The target was a bacterial RNA polymerase sigma factor of the sigma-70 family.

Target sequence: MESPLKTKSIRTFGGHFALSWLEEVMALPLRKQSNLDYEQARHIVEECYDSILAYCTRHAPAGYEAADLAQETFLRFVRTRSYQDRGRPIAYLMTIARNVCIDAGRKNRLQTVPLDFEPADPEDEFCADVRKALESLPDEPRELLEMRYGFGLQVNEIARMFDESRYATRRKIKKALELLHEELKG

Starting minibinder: MKSKYEKKFQKALKRAEEKVKDNPEFLPIYKKIVRPFKSPKNPSPDTLDYGIYILNLLYEISELLEEK

This is the structural model for those sequences.
Amino acid sequence: MESPLKTKSIRTFGGHFALSWLEEVMALPLRKQSNLDYEQARHIVEECYDSILAYCTRHAPAGYEAADLAQETFLRFVRTRSYQDRGRPIAYLMTIARNVCIDAGRKNRLQTVPLDFEPADPEDEFCADVRKALESLPDEPRELLEMRYGFGLQVNEIARMFDESRYATRRKIKKALELLHEELKG
Amino acid sequence: MKSKYEKKFQKALKRAEEKVKDNPEFLPIYKKIVRPFKSPKNPSPDTLDYGIYILNLLYEISELLEEK
Repeated sequence: MESPLKTKSIRTFGGHFALSWLEEVMALPLRKQSNLDYEQARHIVEECYDSILAYCTRHAPAGYEAADLAQETFLRFVRTRSYQDRGRPIAYLMTIARNVCIDAGRKNRLQTVPLDFEPADPEDEFCADVRKALESLPDEPRELLEMRYGFGLQVNEIARMFDESRYATRRKIKKALELLHEELKG
Repeated sequence: MKSKYEKKFQKALKRAEEKVKDNPEFLPIYKKIVRPFKSPKNPSPDTLDYGIYILNLLYEISELLEEK
């Protein structure tokens, strides 16, 4: 299988590039069967692309482009036959995106040198003190808050993602809020 | 025309406003969140989504503090 890095470069402008990419993927003769038709997949991609890209932007390991990880997320999504439309594609897609970023980070373990920082975008200064407090949290509490309050996943969806009970998940989210509050006092 | 992102942001803002605006600890953060709407430019969808996230966090922390 050829490396994705050797294929045609992909221009990304939010959902527009996702739609062009989706047409190519859905047309591939290698696909056997999906429980999604093209119009269902297109609607879900249009609805969720910005959220998945935002997650990948924050979670991409060094050496990975967020747009490539977002594309991989949707590629895995359209290949699955396990999605049942109970009205919550974002929760299913976030589970995939999380796994994609974890997989990418596992491959990147052989490179331990972090990339240098670029200067912050002016919009990145928006609420910089809260952003810094969130970045200071351990990975799991920070991700729990992000899933619950940033991406709007329900507690039961997060519990399934982390393979824990709803009770344990609620307790961890409460603790994560307490940790964030302590950091904001700083 | 208001986008769906702007509508979601205003809903989150109204929900959080009573708890966050009156809390001296969070008032400076609240002011920074609402400042983009006083600019001639509309905030980007990414800025609005992050603002919603922050408002939700502050609301929930305020709820925890009231329980204690």

All structures and effects on binding described here were computed rather than measured.

The first mutant was E25->T + L57->F + L65->Q. The binder's loop residue E25 had hydrogen-bonded to target H181, which L65 also touched, while L57, in the third helix, had nestled among target L134, L145, Y149 and L180. Here the swaps lowered predicted binding sharply, and the starting sequence remained the working design. No reliable bound arrangement emerged. Phenylalanine may have crowded the leucine's pocket, but its effect could not be separated from the changes beside H181.

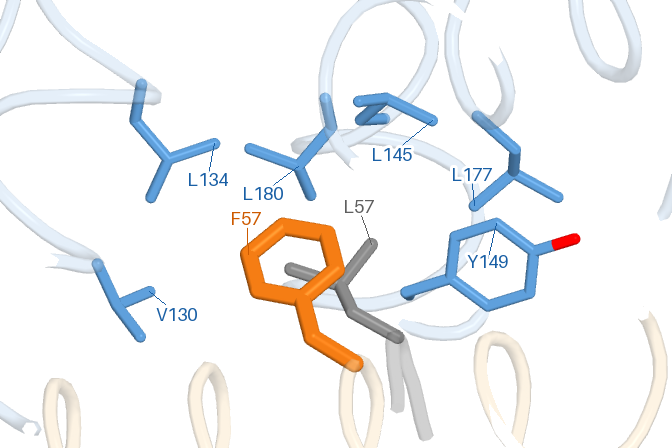
L57->F amid target L134, L145, Y149 and L180, with the old side chain gray, the new one orange and target residues blue. Throughout, dashed lines are the polar contacts of just the one model drawn; the text counts only contacts that most of the models share.

E25->A by itself removed the carboxylate that had bonded to target H181. In this mutant, predicted interaction with the target was disfavored, and the swap was dropped. Alanine made no lasting contact, and binder I29 lost target V130, although K32 lay closer against target D129. A methyl group was probably too short to reach the histidine.

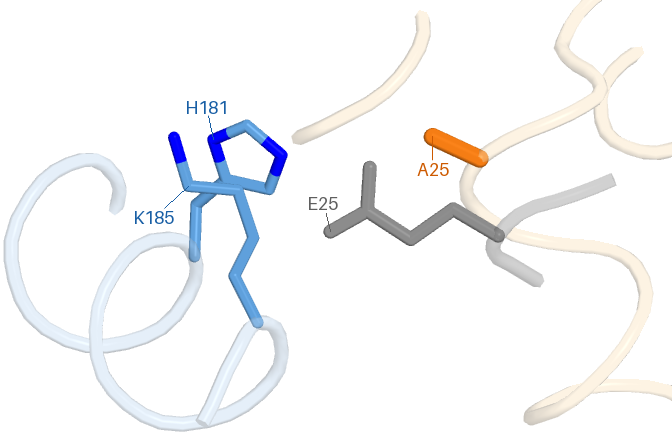
E25->A with target H181 and K185.

E25->N put a shorter, neutral polar group in place of the same H181 partner. The swap was predicted to be unfavorable for binding and was not kept. Asparagine also failed to engage the target, suggesting that hydrogen-bonding ability was of little use without enough reach.

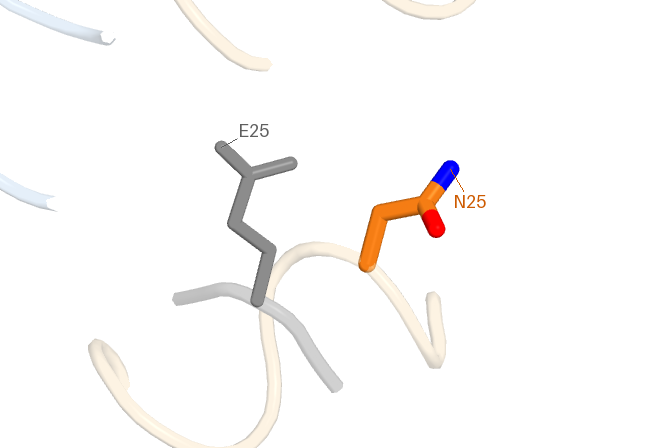
E25->N, with the old binder laid onto the new pose and no target residue near enough to draw.

Y50->F removed the hydroxyl from a third-helix ring that had rested against target R131. Carrying it, the binder was improved in predicted binding, and this mutant became the working design. F50 kept R131 and added target F126 and L134, while binder I33 loosened from target C127. The less polar ring probably settled more easily among these hydrophobic neighbors.

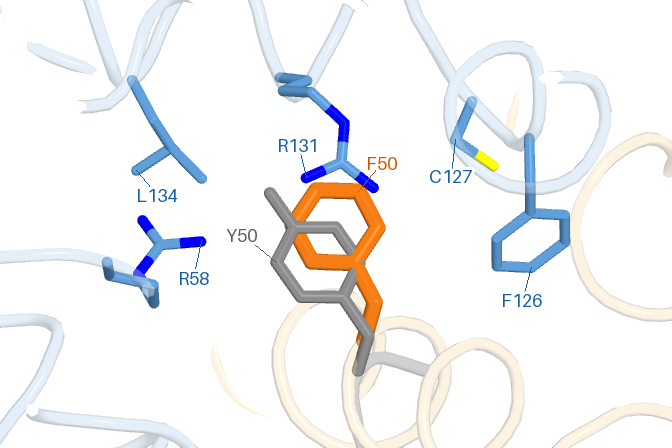
Y50->F among target F126, C127, R131 and L134.

N56->F + L57->A + L58->S altered consecutive third-helix positions. N56 had hydrogen-bonded to the backbone of target Y149, L57 had filled the adjacent hydrophobic pocket, and L58 had grazed target L184. Carrying these swaps, the binder was predicted to be much weaker than the working design, which stood. The complex could not be modelled with confidence. An underfilled pocket, a missing hydrogen bond and a less stable binder core were all possible causes.

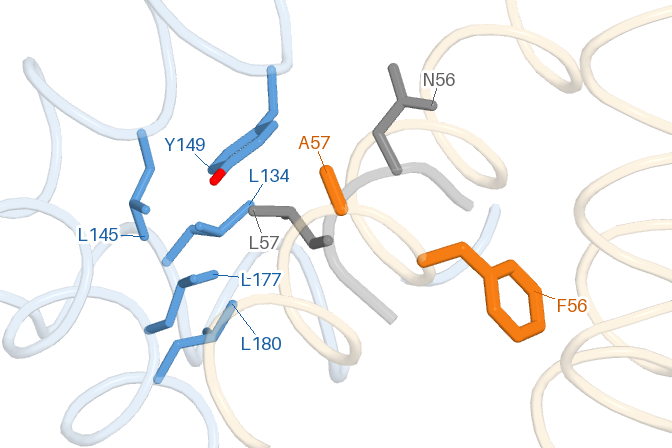
L57->A and N56->F, laid onto the earlier design's pose, with target L134, L145, Y149, L177 and L180.

E67->R reversed a charge near the binder's C-terminus, where glutamate had made no persistent target contact. The computed verdict was neutral for binding, and E67 stayed. Arginine found no partner either, as might be expected outside the interface.

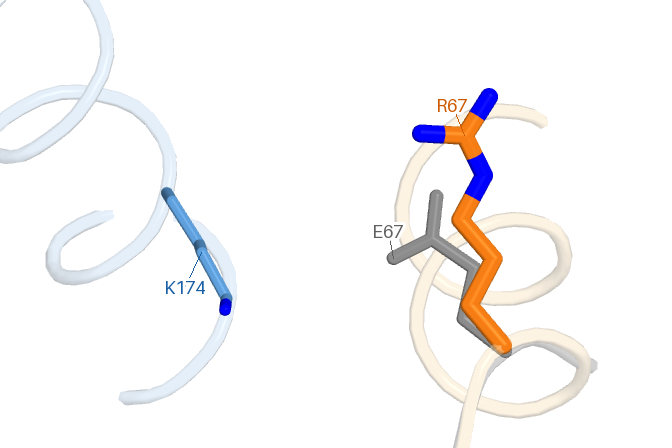
E67->R near target K174.

P36->D + D46->M + G51->M came next. In the second helix, P36 had leaned on target F126; in the third, D46 had no regular partner and G51 only brushed F126. Here the swaps raised predicted binding, and all three entered the working design.

D36 retained F126 and hydrogen-bonded to the backbone of target C127. M46 lay against target F13, L53 and T57, while M51 merely skimmed C127. Elsewhere, binder Y5 reached target F13, P43 met F126, and K41 formed a salt bridge with target E125. Binder F50 left F126, and N56 lost its close fit against Y149 but kept its hydrogen bond. Both the new backbone bond and methionine's coverage of a hydrophobic patch could have helped, but no swap was tested alone.

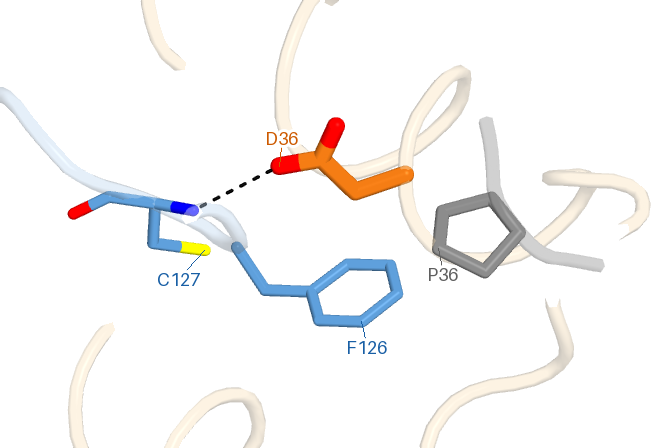
P36->D beside target F126 and C127.

E25->Q + Y53->M + E60->N changed the H181 partner and two third-helix residues. Y53 had spanned target L134, L145, E146, Y149 and G150, hydrogen-bonding to the E146 backbone, and E60 had lain against target Y149 and L177. In this mutant, predicted interaction was disfavored, so the working design was retained. Q25 scarcely reached H181, and M53 lost L145, Y149 and the hydrogen bond, whereas N60 kept its neighbors. Methionine offered neither tyrosine's broad ring nor its hydroxyl, a plausible cost, though Q25 may also have contributed.

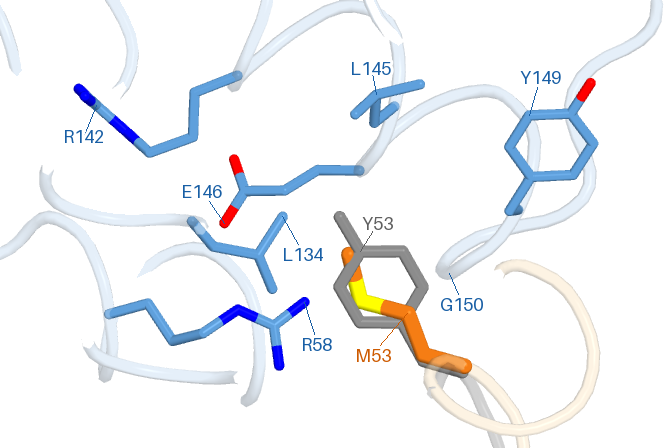
Y53->M with target L134, L145, E146, Y149 and G150.

E25->F + I33->V + P45->I replaced the glutamate at target H181, a second-helix residue grazing target C127, and a proline that opened the third helix against target F13. The combination was predicted to be unfavorable for binding and was set aside. F25 moved to target L184 and K185, V33 met F126, and I45 shifted to target D50. Binder M51 and L64 gained contact with F126 and L177, respectively, but Y5 lost F13 and its hydrogen bond to D50, and D36 lost its backbone bond. Removing the proline may have disturbed the fit around F13.

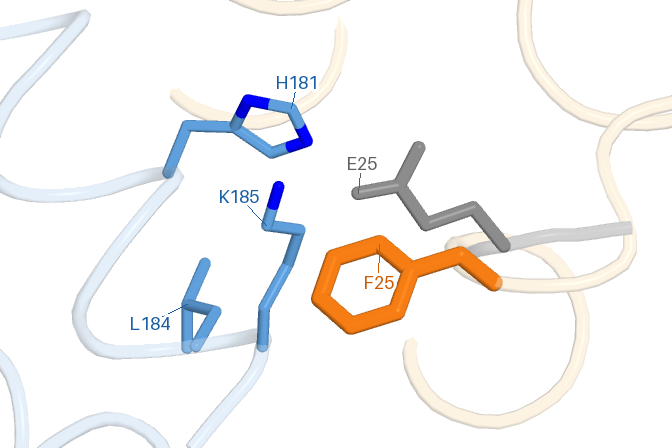
E25->F with target H181, L184 and K185.

D49->M replaced a third-helix aspartate that had touched target F13. Carrying it, the binder was essentially unchanged in predicted binding, and D49 was retained. Methionine lay against target D50 instead. Binder K4, M46 and F50 gained contacts, while Y5 lost F13, D36 its backbone bond and K41 its salt bridge. These changes apparently cancelled out.

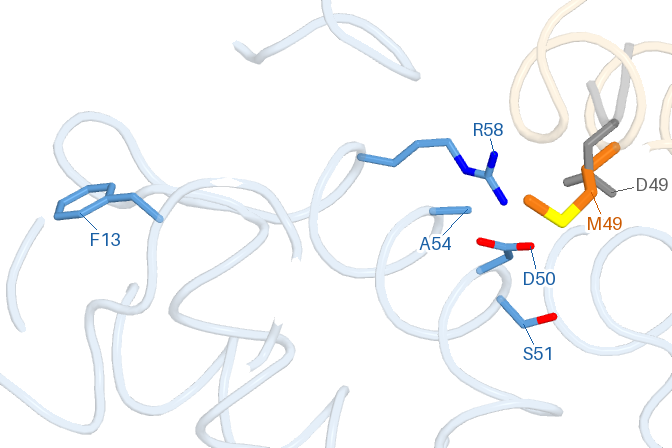
D49->M near target F13, D50 and A54.

F26->M + I33->P + P45->A changed the second-helix ring against target H181, the isoleucine near target C127 and the proline at target F13. Carrying these swaps, the binder was computed to be far weaker than the working design, and they were discarded. No dependable pose was found. Proline lacks the backbone amide hydrogen needed within a helix, so P33 may have distorted the fold, although its effect was not isolated.

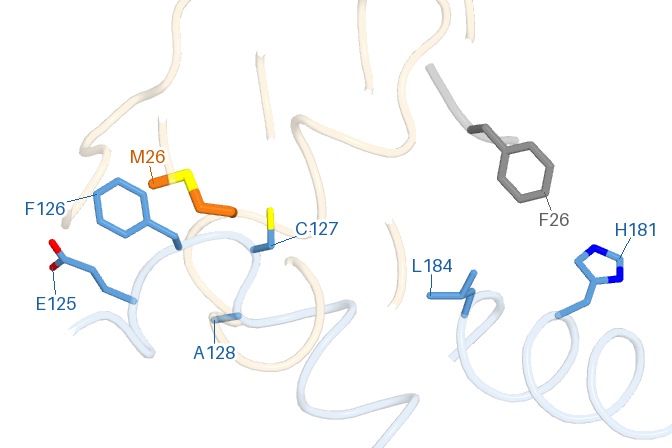
F26->M, laid onto the earlier design's pose, with target F126, C127, H181 and L184.

T47->Q lengthened a third-helix residue that had hydrogen-bonded to target E123 and touched F126. The predicted verdict was neutral, leaving T47 in place. Glutamine kept F126, and binder F50 gained target C127, but the E123 bonds from positions 44 and 47 disappeared, as did the K41 salt bridge. These polar links to a target loop were perhaps worth little, since water could readily replace them.

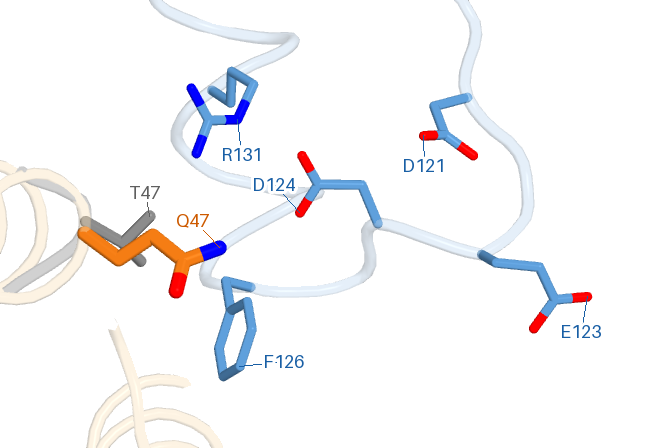
T47->Q near target E123, F126 and R131.

F26->V + M46->Y + E60->V altered the binder's contacts with target H181, the F13/L53/T57 patch and the Y149/L177 pair, respectively. Here the swaps kept predicted binding about steady and were not adopted. V26 lost the target and V60 kept both neighbors. Y46 retained F13, exchanged L53 and T57 for A54, and hydrogen-bonded to target R58. Binder I33 and M51 gained contacts, while E25, F50 and I61 lost some. Either these positions were tolerant or gains masked losses.

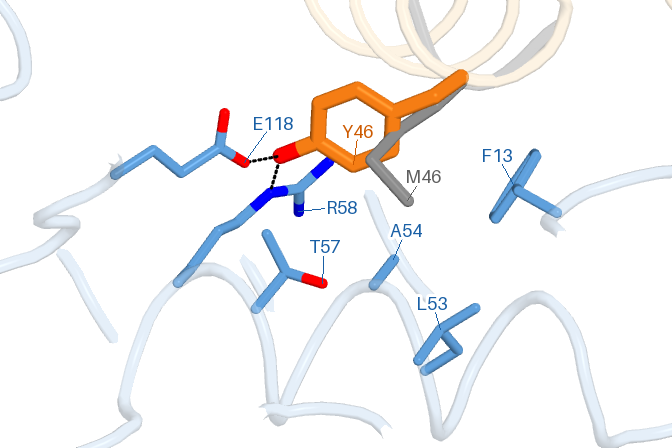
M46->Y with target F13, L53, A54, T57 and R58.

E25->F, now alone, again replaced the hydrogen-bonding partner of target H181. In this mutant, predicted interaction was largely unaffected, and glutamate stayed. The ring rested against target K185, while binder D49 lost target F13. Unlike alanine or asparagine, phenylalanine seemed large enough to find a substitute contact. The earlier triple mutant's decline therefore probably involved its other swaps.

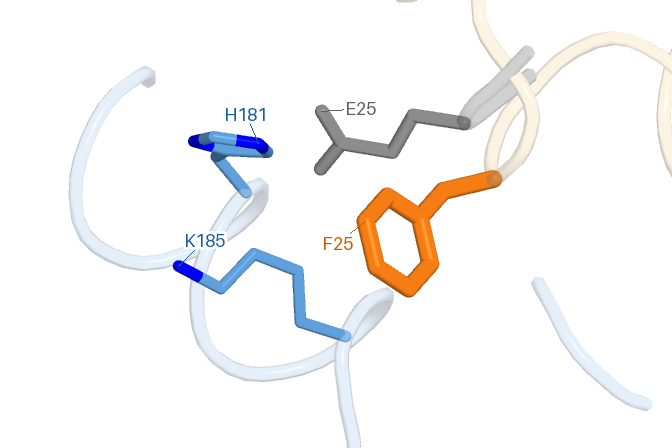
E25->F beside target H181 and K185.

S44->T added a methyl group to a binder loop residue that had hydrogen-bonded to target E123 through both backbone and side chain. The swap was predicted to be neutral for binding and was not kept. Threonine made only glancing contact with E123, again suggesting that these bonds were dispensable.

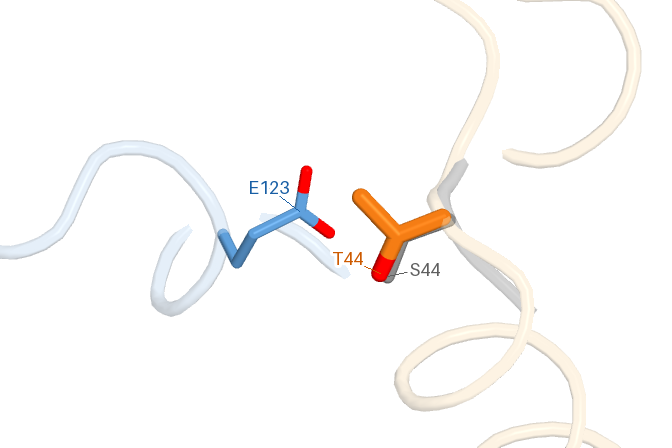
S44->T beside target E123.

The best design overall carried P36->D + D46->M + Y50->F + G51->M. Its interface was modelled confidently, and its predicted binding was far better than at the start.

Final sequence: MKSKYEKKFQKALKRAEEKVKDNPEFLPIYKKIVRDFKSPKNPSPMTLDFMIYILNLLYEISELLEEK

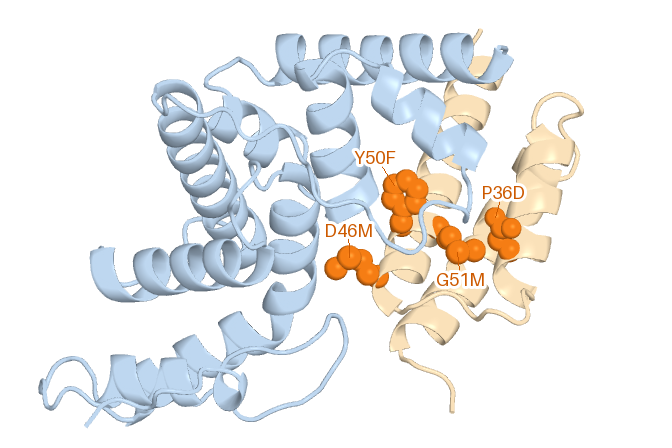
The final complex, with the target pale blue, the binder pale orange and the changed side chains as orange spheres.

The predictions favored a binder whose third helix covered the target's hydrophobic surface: phenylalanine at 50 against R131 and L134, tyrosine at 53 reaching the E146 backbone, and aliphatic I54, L57 and I61 along the stretch from V130 through Y149 to L180. They also favored, as a set, aspartate at binder position 36 by the C127 backbone, methionine at 46 over the target's F13 patch, and methionine at 51. Binder position 25 appeared to need a side chain that could reach the target, either glutamate to H181 or phenylalanine to K185.

The predictions argued against short residues at 25 and, less directly because the swaps came in groups, against resizing L57, replacing Y53 or P45, or placing proline within the second helix. The changes tried at binder positions 44, 47, 49 and 67 offered no clear predicted gain.